# Side-chain swaps in a minibinder against a biotin carboxyl carrier protein

The target is the biotin carboxyl carrier protein subunit of acetyl-CoA carboxylase from an Ignavibacteriales bacterium.

Target sequence: MEELKEFYKVIIDDIPYEAKLTPKFLRRKKYSAPDTSKVTALIPGLIQEIYVRQGQQVKIGDKLLILEAMKMKNSIKASRDGIIKEVYVKPGSVVAKNEVLVEFQ

Starting binder sequence: SMAEEKAREEVVELLRNAKAFLEKYIRRSDDERMIYKMLRAMRNYLLEEVEKITEKYGLEILENALDEIVDQIIERLAKKVKRKFQ

Every structure and binding outcome here is a computed prediction, and none comes from an experiment.

1. We begin with M34I and E48D, taking the starting design as our reference. The binder's Met34 rests on target Val94, and its Glu48 forms a salt bridge with target Lys97. Under these swaps, predicted affinity moves downward, so we keep the reference. Ile34 still meets Val94, but Asp48 has no steady partner, and binder Ile69 loses target Ala19. Aspartate may be too short to reach the lysine, though either swap could contribute.

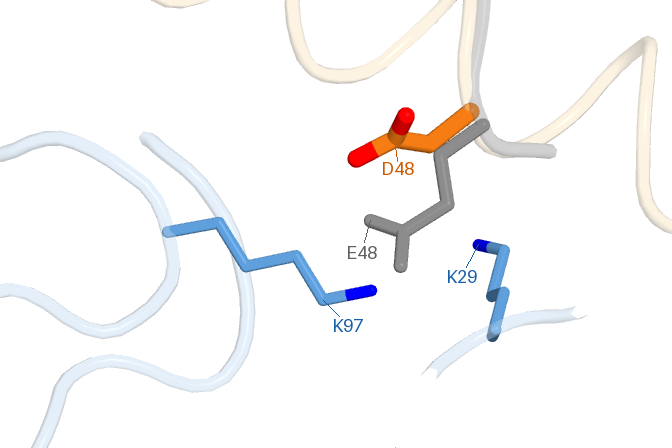
E48D near target Lys29 and Lys97, with the old side chain gray, the new one orange and target residues blue. Each close-up shows one of several predicted models, with close polar atoms joined by dashes; the text follows the consensus of the predictions, so the two can differ.

2. Next comes A18V, at a first-helix alanine that just grazes target Met70. Applied to the reference, it strongly disfavors predicted binding. The mutant cannot be placed on the target with confidence, which suggests too little room here for a branched side chain.

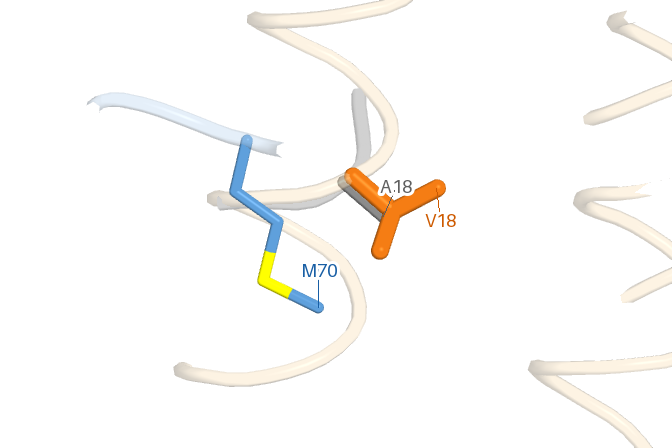
A18V beside target Met70.

3. Now take A41M with E63N. Binder Ala41 sits against target Pro44 and Ala96, while binder Glu63 brushes target Lys24. The pair leaves the modelled hold much looser than the reference's. No reliable pose emerges. Methionine may crowd the alanine's site, but we cannot separate the two swaps.

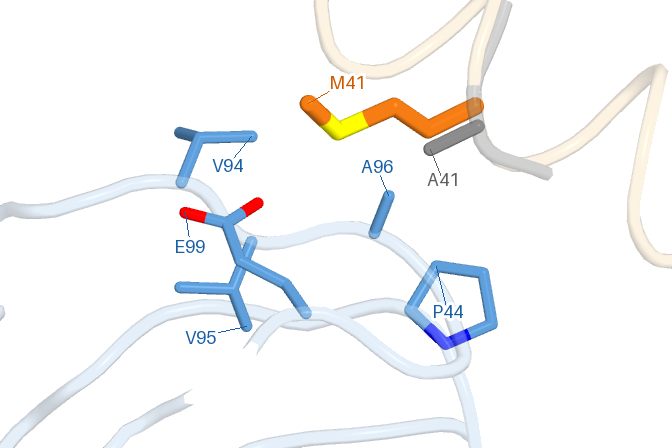
A41M among target Pro44, Val94, Val95, Ala96 and Glu99.

4. This mutant combines F21I and L62I. Binder Phe21 lies across target Glu68, Ala69 and Met70, and binder Leu62 meets target Tyr8. Computed affinity falls steeply, and the binder's placement becomes uncertain. Isoleucine plausibly cannot replace the ring's broad face, although the change at 62 may also matter.

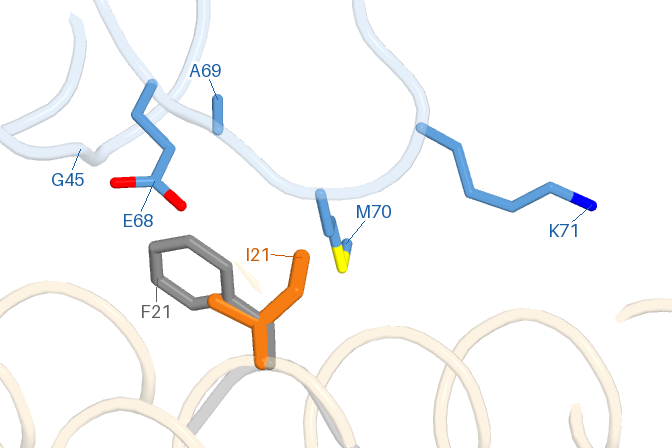
F21I laid onto the reference pose, near target Glu68, Ala69 and Met70.

5. Consider Y45I and Q72E. Binder Tyr45 covers target Ile43, Pro44, Met70 and Lys97. Binder Gln72 touches target Tyr17 and hydrogen-bonds to the backbone of target Glu18. Together the swaps weigh heavily against predicted binding. We have no trustworthy complex to inspect, but losing either a wide aromatic surface or an amide's hydrogen-bond donor could be costly.

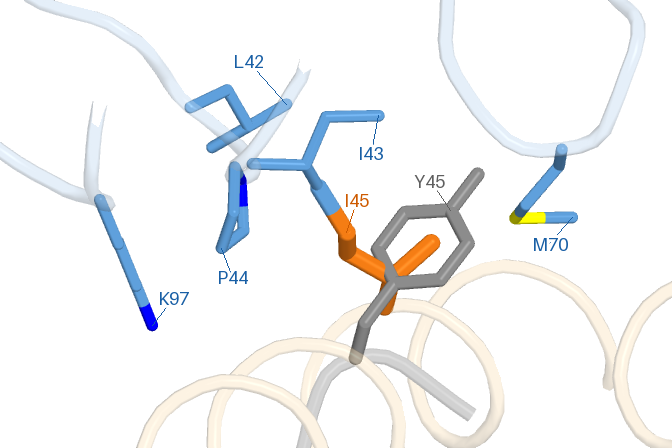
Y45I with target Leu42, Ile43, Pro44, Met70 and Lys97.

6. K19W replaces a first-helix lysine that forms a salt bridge with target Asp13. It leaves the predicted hold tighter, and this mutant becomes the reference. Trp19 itself only skims target Tyr17. Binder Arg16 moves from target Ile12 to Asp13, and binder Val12 leaves target Val10. Binder Asp67 gains a salt bridge to target Arg27, and binder Arg76 a hydrogen bond to target Tyr17. The benefit may therefore be indirect.

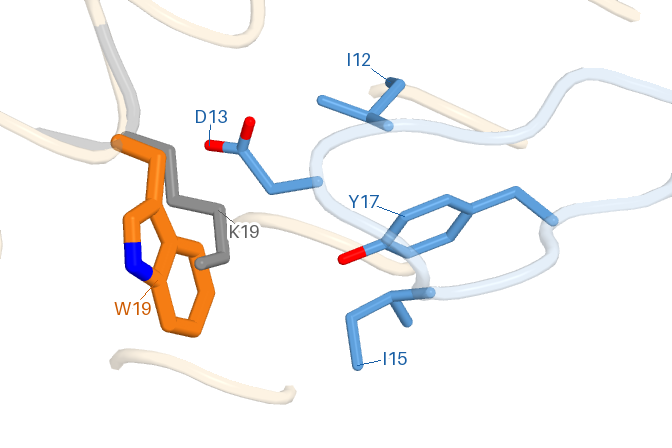
K19W near target Ile12, Asp13, Ile15 and Tyr17.

7. We turn to N17D and I69L. Binder Asn17 leans on target Lys71, and binder Ile69 contacts target Val10, Tyr17, Glu18 and Ala19. Predicted affinity moves upward, and both swaps are carried forward. Asp17 keeps its contact and adds a salt bridge to Lys71. Leu69 has no steady partner, and the binder's Arg8 and Arg16 lose contacts too. The new charge pair is a plausible source of the gain, but it is not tested alone.

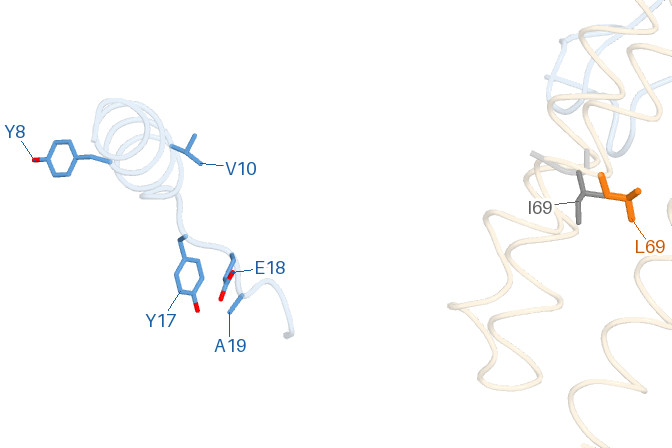
I69L with target Tyr8, Val10, Tyr17, Glu18 and Ala19.

8. F21L and R28E both concern target Glu68: binder Phe21 covers it and the next two residues, and binder Arg28 pairs with its charge. Applied to the reference, they strongly disfavor computed binding. No dependable pose results. I suspect both the missing ring and repulsion between glutamates, without being able to divide the blame.

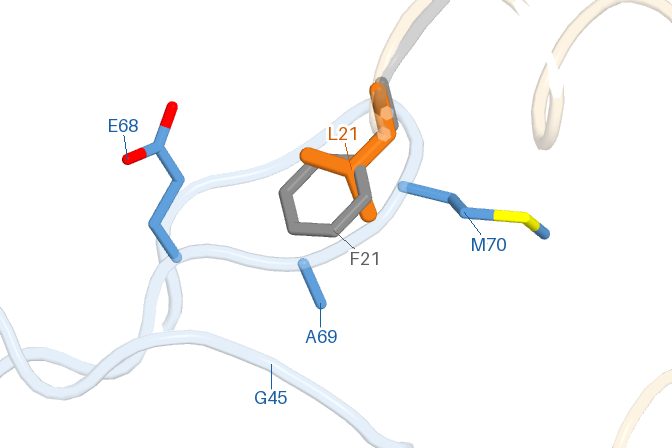
F21L laid onto the reference pose, by target Gly45, Glu68, Ala69 and Met70.

9. On the second helix we have K37M and M42F. Binder Lys37 rests on target Val94 and hydrogen-bonds to its backbone, while binder Met42 meets target Met70. The modelled hold comes out looser. The binder shifts, with Phe42 touching target Pro44 as well as Met70, and Met37 hardly reaching Val94. Methionine cannot supply the lysine's hydrogen bond, which may outweigh anything the new ring adds.

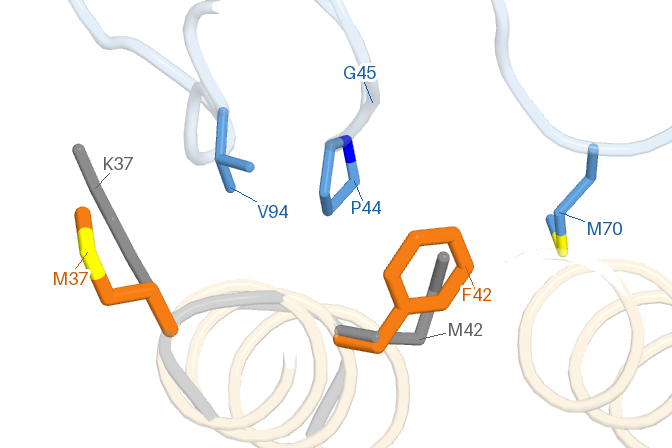
M42F and K37M near target Pro44, Gly45, Met70 and Val94, with the old binder laid onto the new pose.

10. Next are D17Q and Y25H. Binder Asp17 pairs with target Lys71, and binder Tyr25 lies against target Leu46. Under these swaps, expected affinity declines. Gln17 touches target Met70 and Lys71 without a salt bridge. His25 hydrogen-bonds to target Glu68, which loses its bridge to binder Arg28, and binder Met38 loses target Gly45. The new hydrogen bond seems poor compensation for the lost charge pairing and packing.

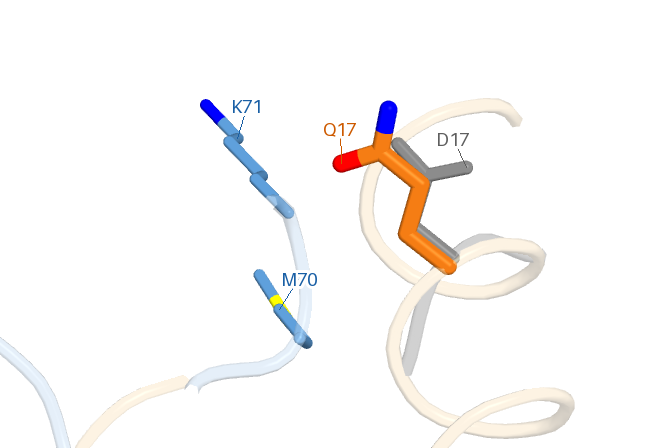
D17Q by target Met70 and Lys71, with the old binder laid onto the new pose.

11. Here L14R accompanies A41W. Binder Leu14 lightly touches target Met70, and binder Ala41 nestles against target Pro44 and Ala96. The combination is predicted to be very unfavorable for binding, and it yields no convincing pose. Tryptophan, like methionine earlier, may be too large at 41, but each comes with a second swap.

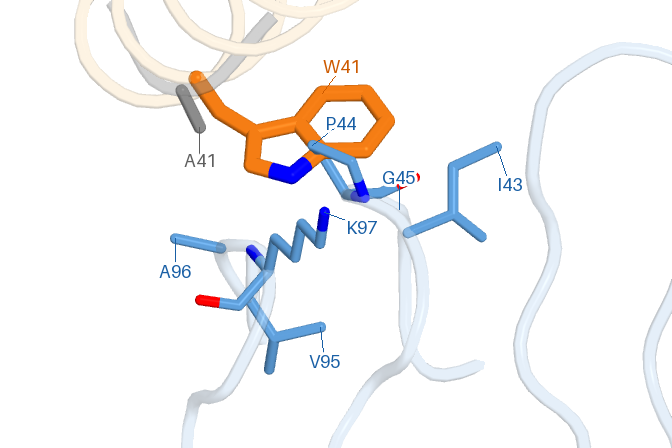
A41W laid onto the reference pose, near target Pro44, Ala96 and Lys97.

12. Now consider M34A and L66E. Binder Met34 contacts target Val94, while binder Leu66 has no steady partner at this stage. The pair leaves the predicted hold tighter and gives us a new reference. Ala34 only grazes Val94, and Glu66 only grazes target Tyr8, but the pose shifts and binder Lys37 gains a salt bridge to target Glu99. That resettling may explain the gain, with neither swap earning sole credit.

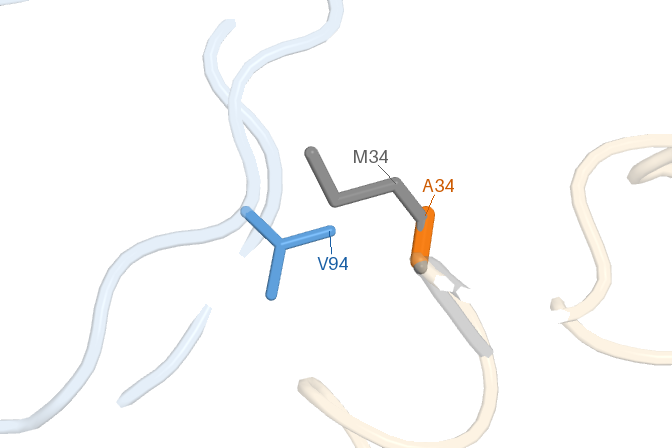
M34A beside target Val94, with the old binder laid onto the new pose.

13. N64E changes a third-helix asparagine in faint contact with target Ala19 and Thr22. Predicted affinity hardly moves, and the reference stands. The pose shifts and Glu64 finds no lasting partner, so this position appears to contribute little here.

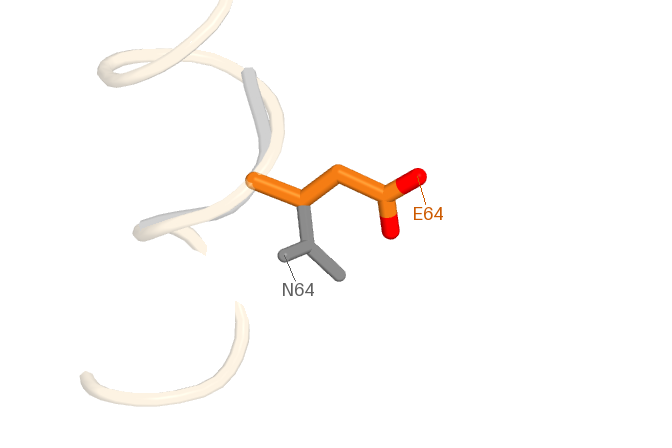
N64E, with the old binder laid onto the new pose.

14. This mutant carries R8A and F21Y. In the current reference, binder Arg8 lies on target Tyr8, and binder Phe21 still covers target Glu68, Ala69 and Met70. The swaps strongly disfavor modelled binding. Tyr21 keeps the ring's contacts and adds a hydrogen bond to the Glu68 backbone, while Ala8 makes no steady contact. The binder shifts, and its Glu63 loses a salt bridge to target Lys24. Removing the arginine looks the likelier cause.

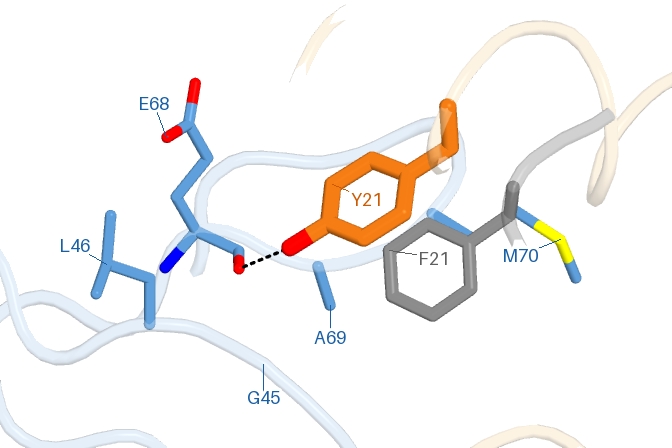
F21Y with target Gly45, Leu46, Glu68, Ala69 and Met70.

15. F21Y now comes with A41V, changing the ring on target Glu68 through Met70 and the alanine on target Pro44 and Ala96. The predicted hold stays about as it was, and neither swap is kept. Both residues retain their contacts, and Tyr21 again makes its backbone hydrogen bond. The pose shifts, and the binder's Lys37 and Glu63 lose their salt bridges. Both swaps seem tolerable, at least together, which adds to our suspicion of R8A.

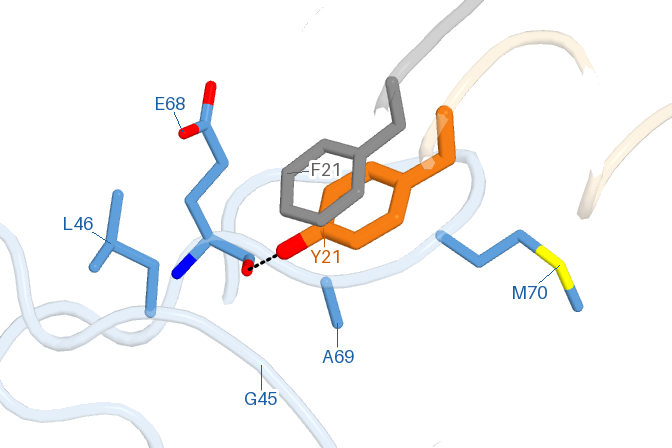
F21Y near target Gly45, Leu46, Glu68, Ala69 and Met70.

16. D17E lengthens the binder acid that pairs with target Lys71. Computed affinity is essentially unchanged, so Asp17 stays. Glu17 preserves the contact and salt bridge, although the pose shifts and binder Glu63 parts from target Lys24. Charge appears to matter more than length here.

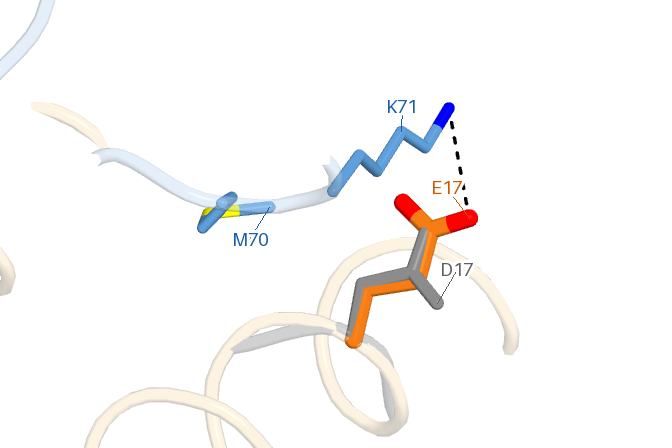
D17E by target Met70 and Lys71, with the old binder laid onto the new pose.

17. E68G removes the side chain of the binder's own Glu68, which has no steady target contact. It is roughly neutral for predicted binding and is not adopted. Gly68 has no steady contact either. In a shifted pose, the binder's Leu15 and Arg16 reach target Phe7 and Leu4, and its Trp19 hydrogen-bonds to the backbone of target Glu3. These gains may offset the loss, once again, of binder Glu63's salt bridge.

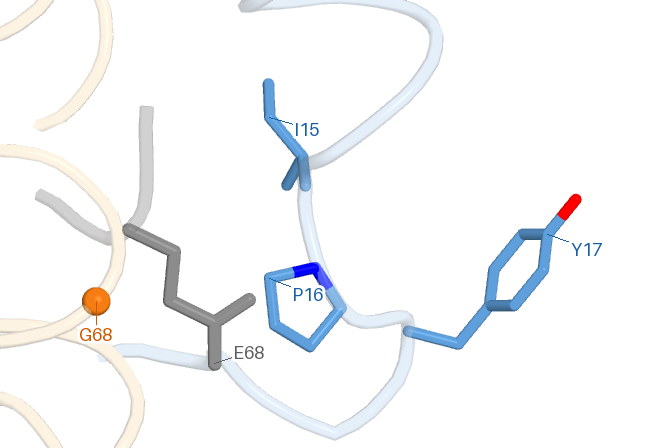
E68G near target Ile15, Pro16 and Tyr17.

18. R8Y puts a ring where binder Arg8 rests on target Tyr8. It leaves the modelled hold far looser. The new tyrosine merely brushes target Ile11, the pose shifts, and binder Glu63 loses target Lys24. Neutral mutants lose that bridge too, so the missing arginine contact is the more plausible explanation.

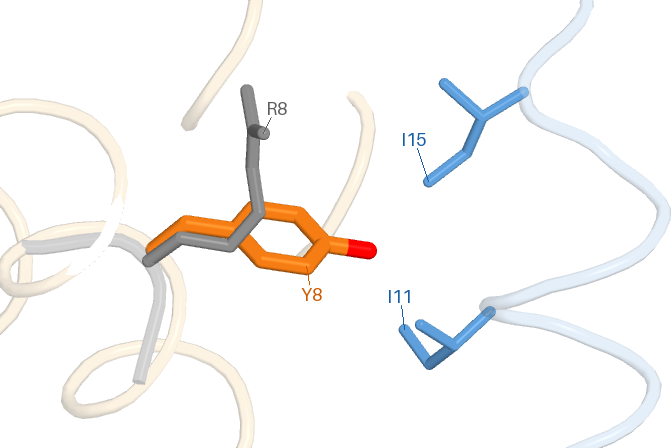
R8Y near target Ile11 and Ile15, with the old binder laid onto the new pose.

19. R8F replaces the same arginine on target Tyr8 with phenylalanine. Predicted affinity moves downward, and the reference stands. Phe8 finds no steady partner, and the shifted binder again loses its Glu63 bridge. A rigid ring seems a poor substitute for a long, flexible, charged side chain. The contacts do not explain why tyrosine costs more.

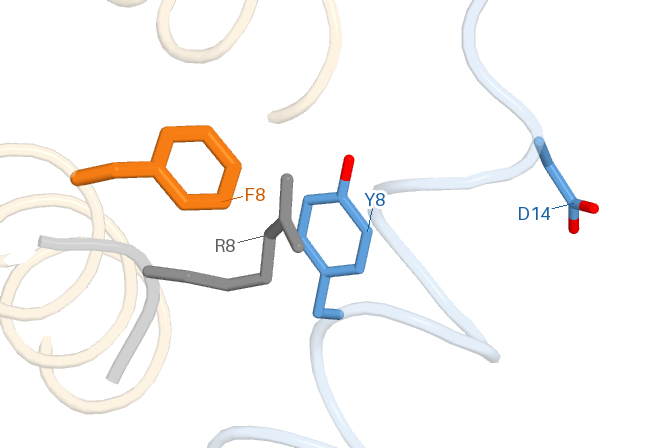
R8F near target Tyr8 and Asp14.

The best design overall is mutant 12, which carries N17D, K19W, M34A, L66E and I69L. It is predicted to bind far better than the start, and its interface is modelled with confidence.

Final binder sequence: SMAEEKAREEVVELLRDAWAFLEKYIRRSDDERAIYKMLRAMRNYLLEEVEKITEKYGLEILENAEDELVDQIIERLAKKVKRKFQ

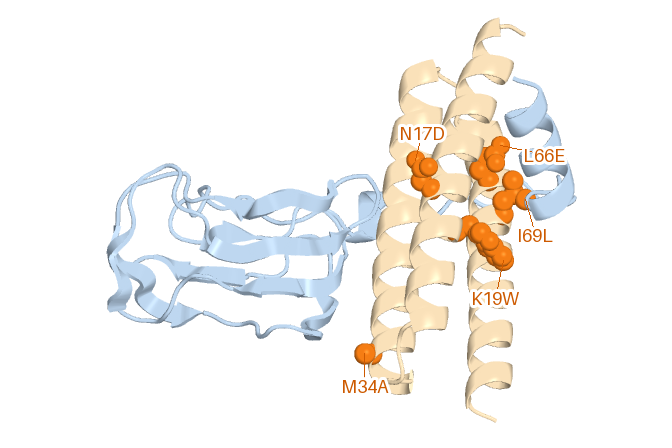
The final complex, with the target pale blue, the binder pale orange and side chains that differ from the start as orange spheres.

So what does this target want? On the binder's first helix, the predictions favor arginine at 8 against target Tyr8, an acid of either length at 17 facing target Lys71, and an aromatic ring at 21 over target Glu68 through Met70. They also favor keeping Tyr25 on target Leu46 and Arg28 opposite target Glu68. Tryptophan at 19 helps, perhaps indirectly.

On the second helix, they favor Lys37 reaching target Val94 and Glu99, a small residue at 41 against target Pro44 and Ala96, Tyr45 over target Ile43 and Pro44, and Glu48 paired with target Lys97. Binder Met38, never swapped, supplies hydrophobic contact with target Gly45, Leu46 and Val94. On the third helix, positions 64 and 68 appear forgiving.

The single swaps warn against valine at binder position 18 and against tyrosine or phenylalanine at 8. With less certainty, because the swaps come in pairs, the predictions also disfavor aliphatic replacements for the rings at 21 and 45, bulk at 41, and removing or reversing the charges at 17, 28 and 37.